User: The target is thioredoxin from Pecentumvirus, with this sequence: MHSVEVVNKEQLADIVSQDKVVLKFYKDNCSPCKIVGMSIEEASSNIKEDITIANVKLETLGEEAFFDFGIKGTPTLLLVEKGIEKKRHSGFISPDDFQEFVK

The binder is an antibody Fv, starting from: VH: QVQLQQSGPRLVRPSQTLSLTCAISGDSINAGNLLWSWIRQSPSRGLEWLGRTYVGSKSFNDYAVSVKSRITVNPDTSRNQFTLQLNSVTPEDTALYYCARILLTSTEPNGQALDYWGQGTLVTVSS VL: QSALTQPASVSGSPGQSITISCTGTSSNLGRYSYVNWYQQHPDKAPKVLLYEDSRRASGVSSRFSGSKSGNTASLTISGLQAEDQADYHCSSLDSNTEIVFGGGTKLTVL

The two are predicted to dock like this:
């Protein structure tokens, strides 16, 4: 797995079209966001696929982008395959549950 | 059953450091879905959150702005406990101090409910 | 001053219903935050009563209910009993992830 920080809507659109991506919607001053980031990092040692983790920050992309994806709180994870949302998870996730989430 | 047992001195002189310990039984400090917090209560300011610690593969602390320059919360995984240190105390730091657990949930919006509390320690700051 | 505003006291007779309000701002009660409610009897630690605006903690009577609208949360106690006489505190997580509390409400059962 590898991560990228999304800097604009064009980049986000390109990332969403990939075969398999996890979008992580987050913001500053968010303790659960930090913990979910740690869970993803810990899970990475057990995930063979090279999955892109796209970090989407509220302060960078704005509330409109969050609204367009139906994001009501942070952190929120979306599993997206070829532009189609397959799963979503809001709030805390353990490393083991994240491994299941990306299957 | 989860229990939080507090200990520490009850009288502290101005300018000294207040130090309290919260021992955890029935849980692990590094369970991964929990945060551990200190709160105080005084007649003039009511309940005040002071800070919290998270212990996982990496650890972090968050502190209330009002005490951030003076507070340290130290987890100790080997003893399954965490401590509060509050430096340079004044009589305004006289309060009933509590430790408490925060359970993280996967539901939105986020709310950090304090679901288990220690018994409380009244600390008097007086010369 | 408390970040959340509660009435200092409320009273009711056994069998009546009462409501305790908790008012904040958009930055601490109405954004992505739940309101929690705590009951505190004299000389005891607070005990979580409601969390996630309206969910009762384990062992809490269905006489306790909660709601939130805009920046105001409400705790309702129906069928008042003598043991309900206590202090009640609301709390939330503000936009800086600090836990903030109301000033507390003393409930007297007459």
């Amino acid at each position: 797995m590898h991560s990228v920080e999304v800097v604009n809507k064009e980049q986000l659109a390109d990332i969403v079209s990939q075969d398999k991506v996890v979008l992580k919607f987050y913001k500053d001053n968010c303790s659960p966001c930090k913990i979910v980031g740690m869970s993803i990092e810990e899970a990475s040692s057990n995930i063979k696929e090279d999955i892109t983790i796209a970090n989407v920050k509220l302060e960078t992309l704005g509330e409109e982008a969050f609204f367009d994806f139906g994001i009501k709180g942070t952190p929120t994870l979306l599993l997206v395959e070829k532009g189609i949302e397959k799963k979503r998870h809001s709030g805390f996730i353990s490393p083991d549950d994240f491994q299941e989430f990306v299957k | 059953q989860v229990q939080l047992q507090q200990s520490g001195p009850r009288l502290v002189r101005p300018s000294q450091t207040l130090s309290l310990t919260c021992a955890i039984s029935g849980d692990s400090i590094n369970a991964g879905n929990l945060l551990w917090s200190w709160i105080r209560q005084s007649p003039s300011r009511g309940l005040e959150w002071l800070g919290r610690t998270y212990v996982g593969s990496k650890s972090f602390n968050d502190y209330a702005v009002s005490v951030k320059s003076r507070i340290t919360v130290n987890p100790d995984t080997s003893r399954n406990q965490f401590t509060l240190q509050l430096n340079s105390v004044t009589p305004e730091d006289t309060a009933l101090y509590y430790c408490a657990r925060i359970l993280l949930t996967s539901t939105e919006p986020n709310g950090q409910a304090l679901d288990y509390w220690g018994q409380g320690t009244l600390v008097t700051v007086s010369s | 001053q408390s970040a959340l505003t509660q009435p200092a006291s409320v009273s009711g007779s056994p069998g009546q219903s009462i409501t305790i309000s908790c008012t904040g701002t958009s930055s601490n009660l109405g954004r992505y935050s739940y309101v929690n409610w705590y009951q505190q009897h004299p000389d005891k630690a607070p005990k979580v009563l409601l969390y996630e605006d309206s969910r009762r903690a384990s062992g809490v009577s269905s006489r306790f209910s909660g709601s939130k609208s805009g920046n105001t949360a409400s705790l309702t106690i129906s069928g008042l009993q003598a043991e309900d006489q206590a202090d009640y505190h609301c709390s939330s997580l503000d936009s800086n992830t600090e836990i903030v509390f109301g000033g507390g409400t003393k409930l007297t059962v007459l």

Where does it sit on the target?

Advisor: The site spans a helical stretch including target Ser31, Lys34, Ile35, Met38 and Glu41, along with loops around target Asn29, Thr74 and Phe92. VH CDR-H2 faces the helix, VH CDR-H3 meets target Thr74 and Phe92, and VL reaches target Asn29 and Lys72. Numbering is sequential along each chain. All structures and binding effects here come from computation, not measurement.

User: What does VH Ser106Glu do?

Advisor: It is predicted to be neutral, so the starting design stays. In CDR-H3, the serine only brushes the target from His89 to Phe92. Glutamate rests against target His89 but also brings its negative charge near target Asp97, so closer contact and repulsion may cancel.

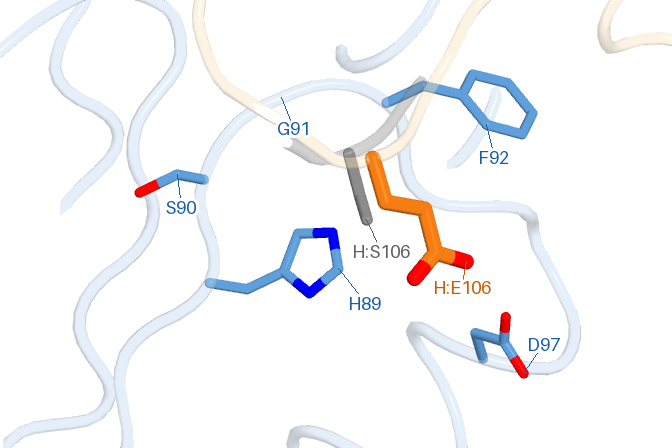
VH Ser106Glu, with the old side chain in gray, the new one in orange, and target His89, Ser90, Gly91, Phe92 and Asp97 in blue. Here and below, any dashes link polar atoms that lie close in one sampled model; some don't hold up in repeat predictions, and the text doesn't count them.

User: And reversing a charge in that loop, with VH Glu108Arg?

Advisor: This substitution is predicted to be deleterious and is dropped. Glutamate makes only glancing contact with target Ser90, and the arginine cannot be placed reliably. The contacts therefore leave the loss unexplained.

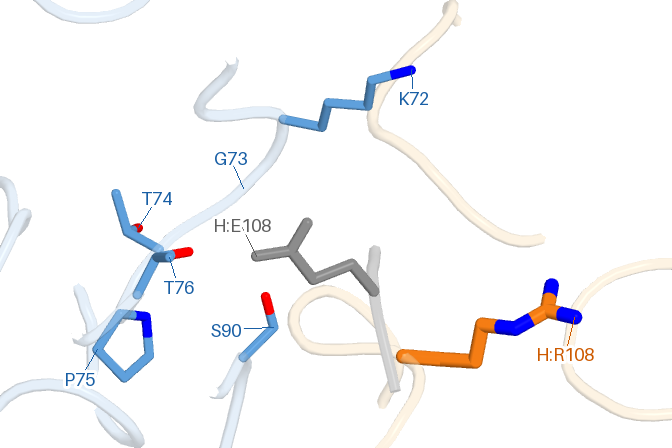
VH Glu108Arg, with target Lys72 through Thr76 and Ser90.

User: What about VH Tyr54Phe?

Advisor: The prediction is neutral, and tyrosine stays. This CDR-H2 ring lies against target Ile35, and as phenylalanine it meets both Ile35 and Met38. Either ring suits these nonpolar helix residues, which suggests that the hydroxyl adds little.

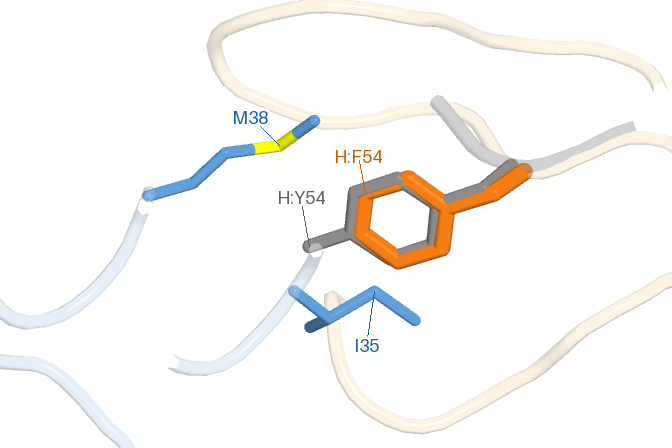
VH Tyr54Phe, with target Ile35 and Met38.

User: How does VH Thr105Ser fare?

Advisor: It is predicted to be strongly beneficial, and this variant becomes the best design so far. Before and after, the backbone of this CDR-H3 residue forms a hydrogen bond with the backbone of target Phe92, so that contact alone does not explain the gain. Serine lacks threonine's branching methyl group, which may let the loop settle more comfortably against the target.

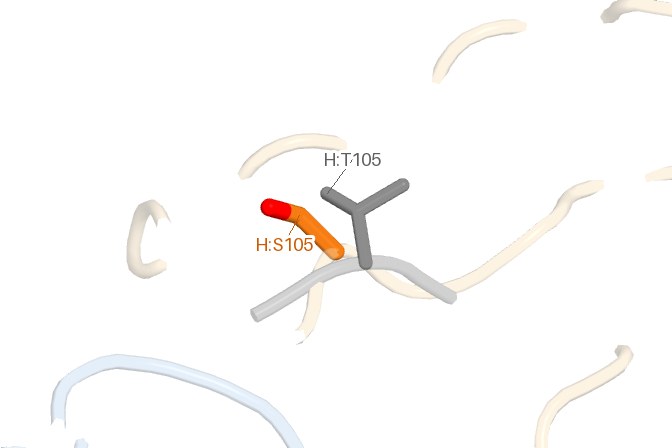
VH Thr105Ser, with no target residue near enough to draw.

User: With that serine in place, what happens with VH Asn110Leu?

Advisor: A strongly deleterious effect is predicted, so asparagine is retained. It joins CDR-H3 to target Thr74 through a hydrogen bond between backbones, whereas leucine only grazes that residue. The backbone hydrogen bond from VH Ser106 to target His89 also disappears. Leucine has the same backbone atoms to offer, so its bulky nonpolar side chain probably disturbs how the loop sits.

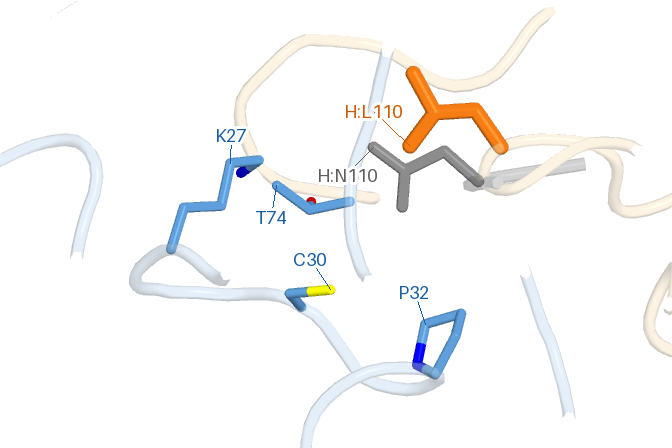
VH Asn110Leu, with target Lys27, Cys30, Pro32 and Thr74.

User: On the other chain, what does VL Thr97Gly do?

Advisor: This one is predicted to be beneficial, and it joins VH Ser105 in the best design so far. The CDR-L3 threonine lies against target Asn29 and Cys30, while glycine keeps just a faint contact with Asn29. VH Leu104 also loses its contact with target Ile35. Reduced contact does not itself explain a gain, though glycine may relieve crowding or allow a backbone shape that threonine resists.

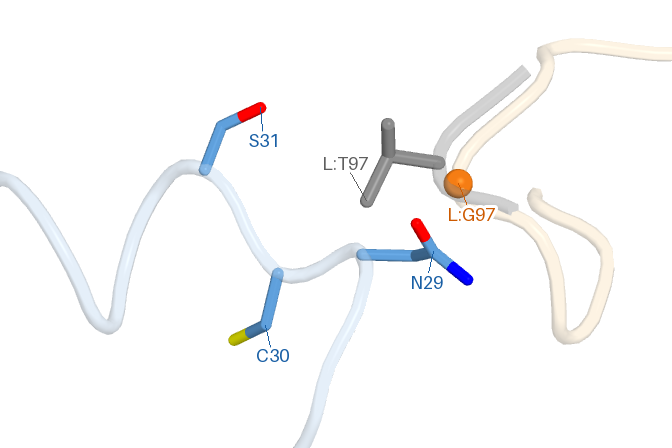
VL Thr97Gly, with target Asn29, Cys30 and Ser31.

User: What is the effect of VH Ala31Lys?

Advisor: It is predicted to be neutral and is not carried forward. Neither residue at this CDR-H1 position has a lasting contact with the target, so the added charge has no evident partner. Nearby, VH Leu35 loses contact with target Ile35, apparently at little cost.

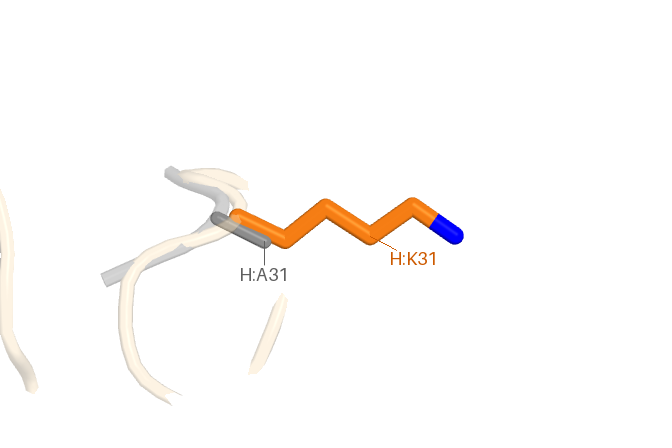
VH Ala31Lys, with no target residue close enough to show.

User: And VH Ser105Trp?

Advisor: The variant is predicted to be strongly deleterious, so serine stays. Its backbone hydrogen bond with target Phe92 is lost, and tryptophan finds no stable contact in exchange. Also gone are the hydrogen bond from VH Ser106 to target His89 and the contacts of VH Pro109 with target Gly73 and VH Leu35 with target Ile35. Such widespread losses suggest that the large ring forces CDR-H3 out of position.

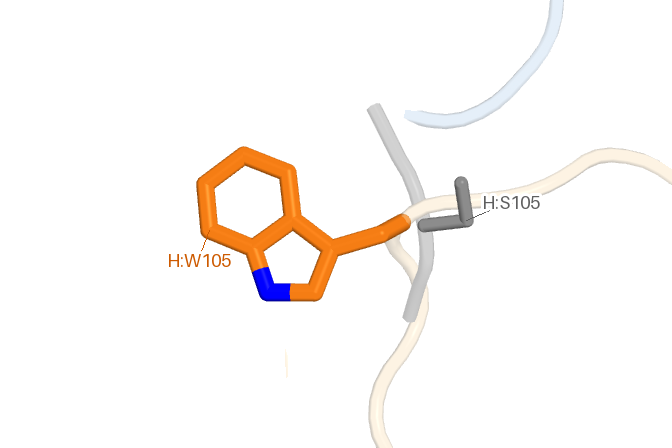
VH Ser105Trp, with no target residue within drawing range.

User: What about VL Ala57Pro?

Advisor: Here the predicted effect is neutral, leaving the best design so far unchanged. Neither alanine nor proline engages the target consistently from this CDR-L2 position. Proline restricts the backbone, but that seems not to matter to the interface.

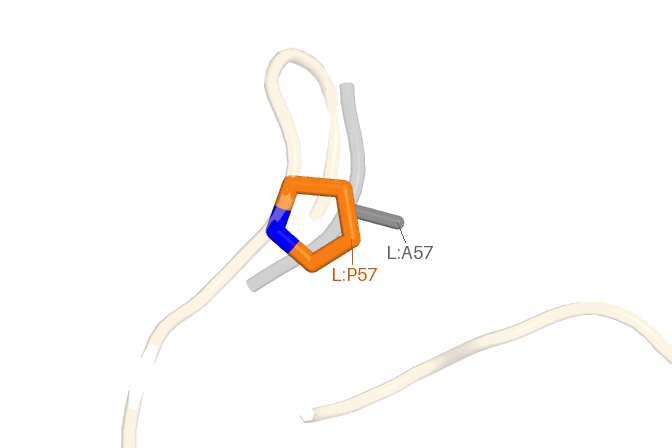
VL Ala57Pro, with no target residue near enough to draw.

User: How does VH Ala113Arg compare?

Advisor: It is predicted to be beneficial and is carried forward with VH Ser105 and VL Gly97. Neither the old nor the new CDR-H3 residue holds a contact with the target, so the contacts offer no explanation. Arginine might influence loop shape or longer-range electrostatics, but that is conjecture.

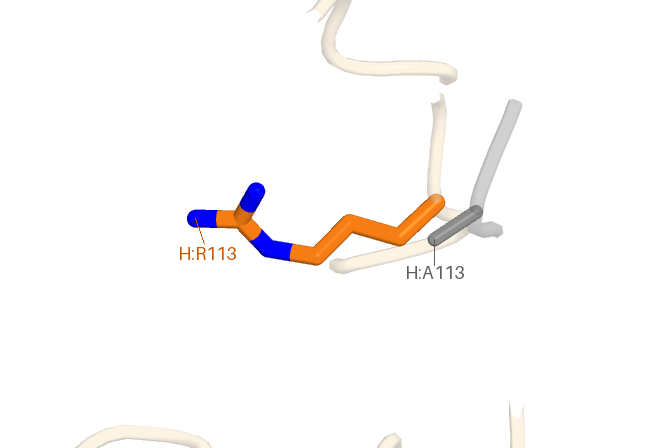
VH Ala113Arg, with no target residue close enough to show.

User: What does VH Asn110Asp do?

Advisor: This substitution is predicted to be neutral, and asparagine remains. Aspartate preserves the hydrogen bond to the backbone of target Thr74, although VL Ser95 loses its backbone hydrogen bond to target Lys27. Aspartate is polar and shaped much like asparagine, which may let it support a loop conformation that leucine cannot.

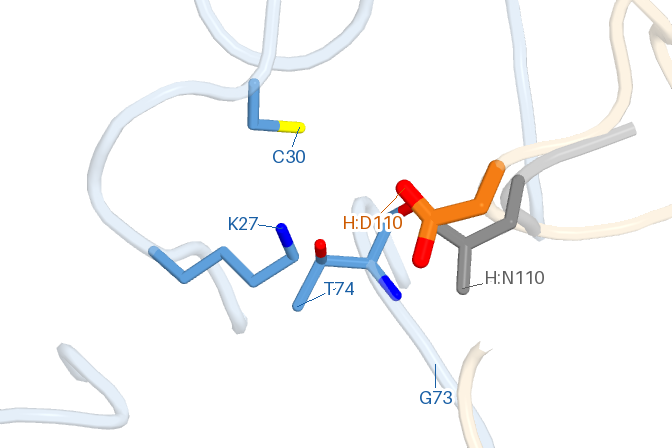
VH Asn110Asp, with target Lys27, Cys30, Gly73 and Thr74.

User: And VH Thr107Asn?

Advisor: A neutral outcome is predicted, so threonine is kept. Both residues merely skim target Ser90 from CDR-H3. Exchanging one small polar side chain for another at such a marginal contact seems to change little.

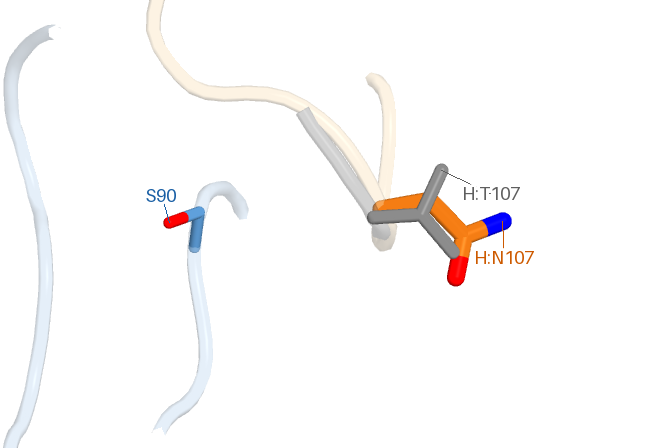
VH Thr107Asn, with target Ser90.

User: What if VH Ser105Thr restores the starting residue?

Advisor: That is predicted to be deleterious, and serine stays. The backbone hydrogen bond with target Phe92 gives way to slight contact with target Gly91 and Phe92, and VH Leu104 no longer rests against Phe92. Threonine does make this bond in the starting design, so it is not incompatible with it. Still, both comparisons favor serine, plausibly because an unbranched side chain fits the loop more easily.

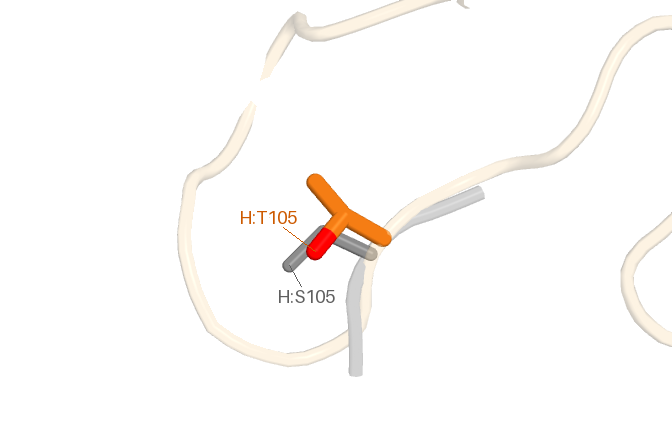
VH Ser105Thr, with no target residue within drawing range.

User: How about VH Ser106Lys?

Advisor: It is predicted to be neutral and is not adopted. Lysine keeps the backbone hydrogen bond that serine now makes to target His89 and adds contact with target Phe92, without a net gain. Glutamate is also neutral here in the starting design, so the position appears tolerant of either charge.

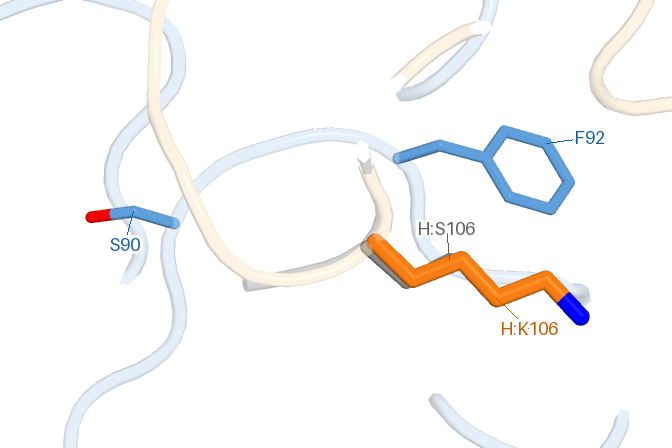
VH Ser106Lys, with target Ser90 and Phe92.

User: What happens with VL Asn96Lys?

Advisor: The variant is predicted to be neutral, so asparagine stays. Either residue at this CDR-L3 position only just reaches target Asn29, and the longer, charged side chain gains no new partner.

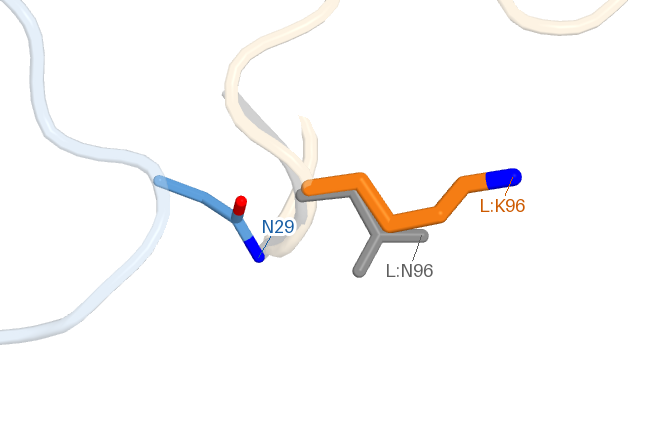
VL Asn96Lys, with target Asn29.

User: Which design is best overall?

Advisor: The one combining VH Thr105Ser, VH Ala113Arg and VL Thr97Gly. It is predicted to bind far better than the starting design, and its interface is modelled with confidence. Its sequence is: VH: QVQLQQSGPRLVRPSQTLSLTCAISGDSINAGNLLWSWIRQSPSRGLEWLGRTYVGSKSFNDYAVSVKSRITVNPDTSRNQFTLQLNSVTPEDTALYYCARILLSSTEPNGQRLDYWGQGTLVTVSS VL: QSALTQPASVSGSPGQSITISCTGTSSNLGRYSYVNWYQQHPDKAPKVLLYEDSRRASGVSSRFSGSKSGNTASLTISGLQAEDQADYHCSSLDSNGEIVFGGGTKLTVL

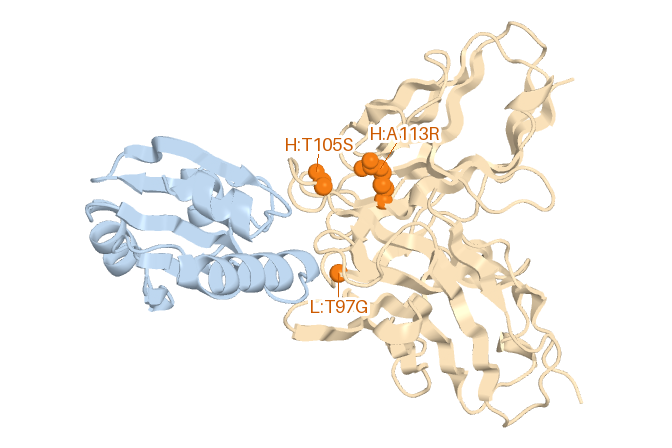
The whole final complex, with the target in pale blue, the binder in pale orange, and side chains that differ from the start as orange spheres.

User: What does this target want from a binder?

Advisor: The predictions favor a CDR-H3 whose backbone can hydrogen bond with the target: VH Ser105 with target Phe92, VH Ser106 with target His89, and VH Asn110 with target Thr74. Around these bonds, VH Leu104 covers target Pro32 and Phe92, and VH Pro109 lies against target Gly73, Thr74 and Ser90.

On the helix, the modelled interface sets the aromatic VH Tyr54 and Phe60 against target Ile35 and Met38. Salt bridges link VH Lys58 to target Glu41 and VH Asp62 to target Lys34, while VH Arg52 and Asp62 hydrogen bond to target Ser31. Of these positions only VH 54 is varied, and phenylalanine serves about as well there. VL contributes Tyr32 against target Lys72 and a backbone hydrogen bond from Ser95 to target Lys27.

For side chains, the predictions favor small, unbranched serine at VH 105, asparagine or aspartate at VH 110, glycine at VL 97 and, for unclear reasons, arginine at VH 113. They disfavor threonine and especially tryptophan at VH 105, leucine at VH 110 and arginine at VH 108. The largest predicted effects arise at positions that bond through the backbone, which suggests that side chains suited to the shape of CDR-H3 matter more here than simply adding contact.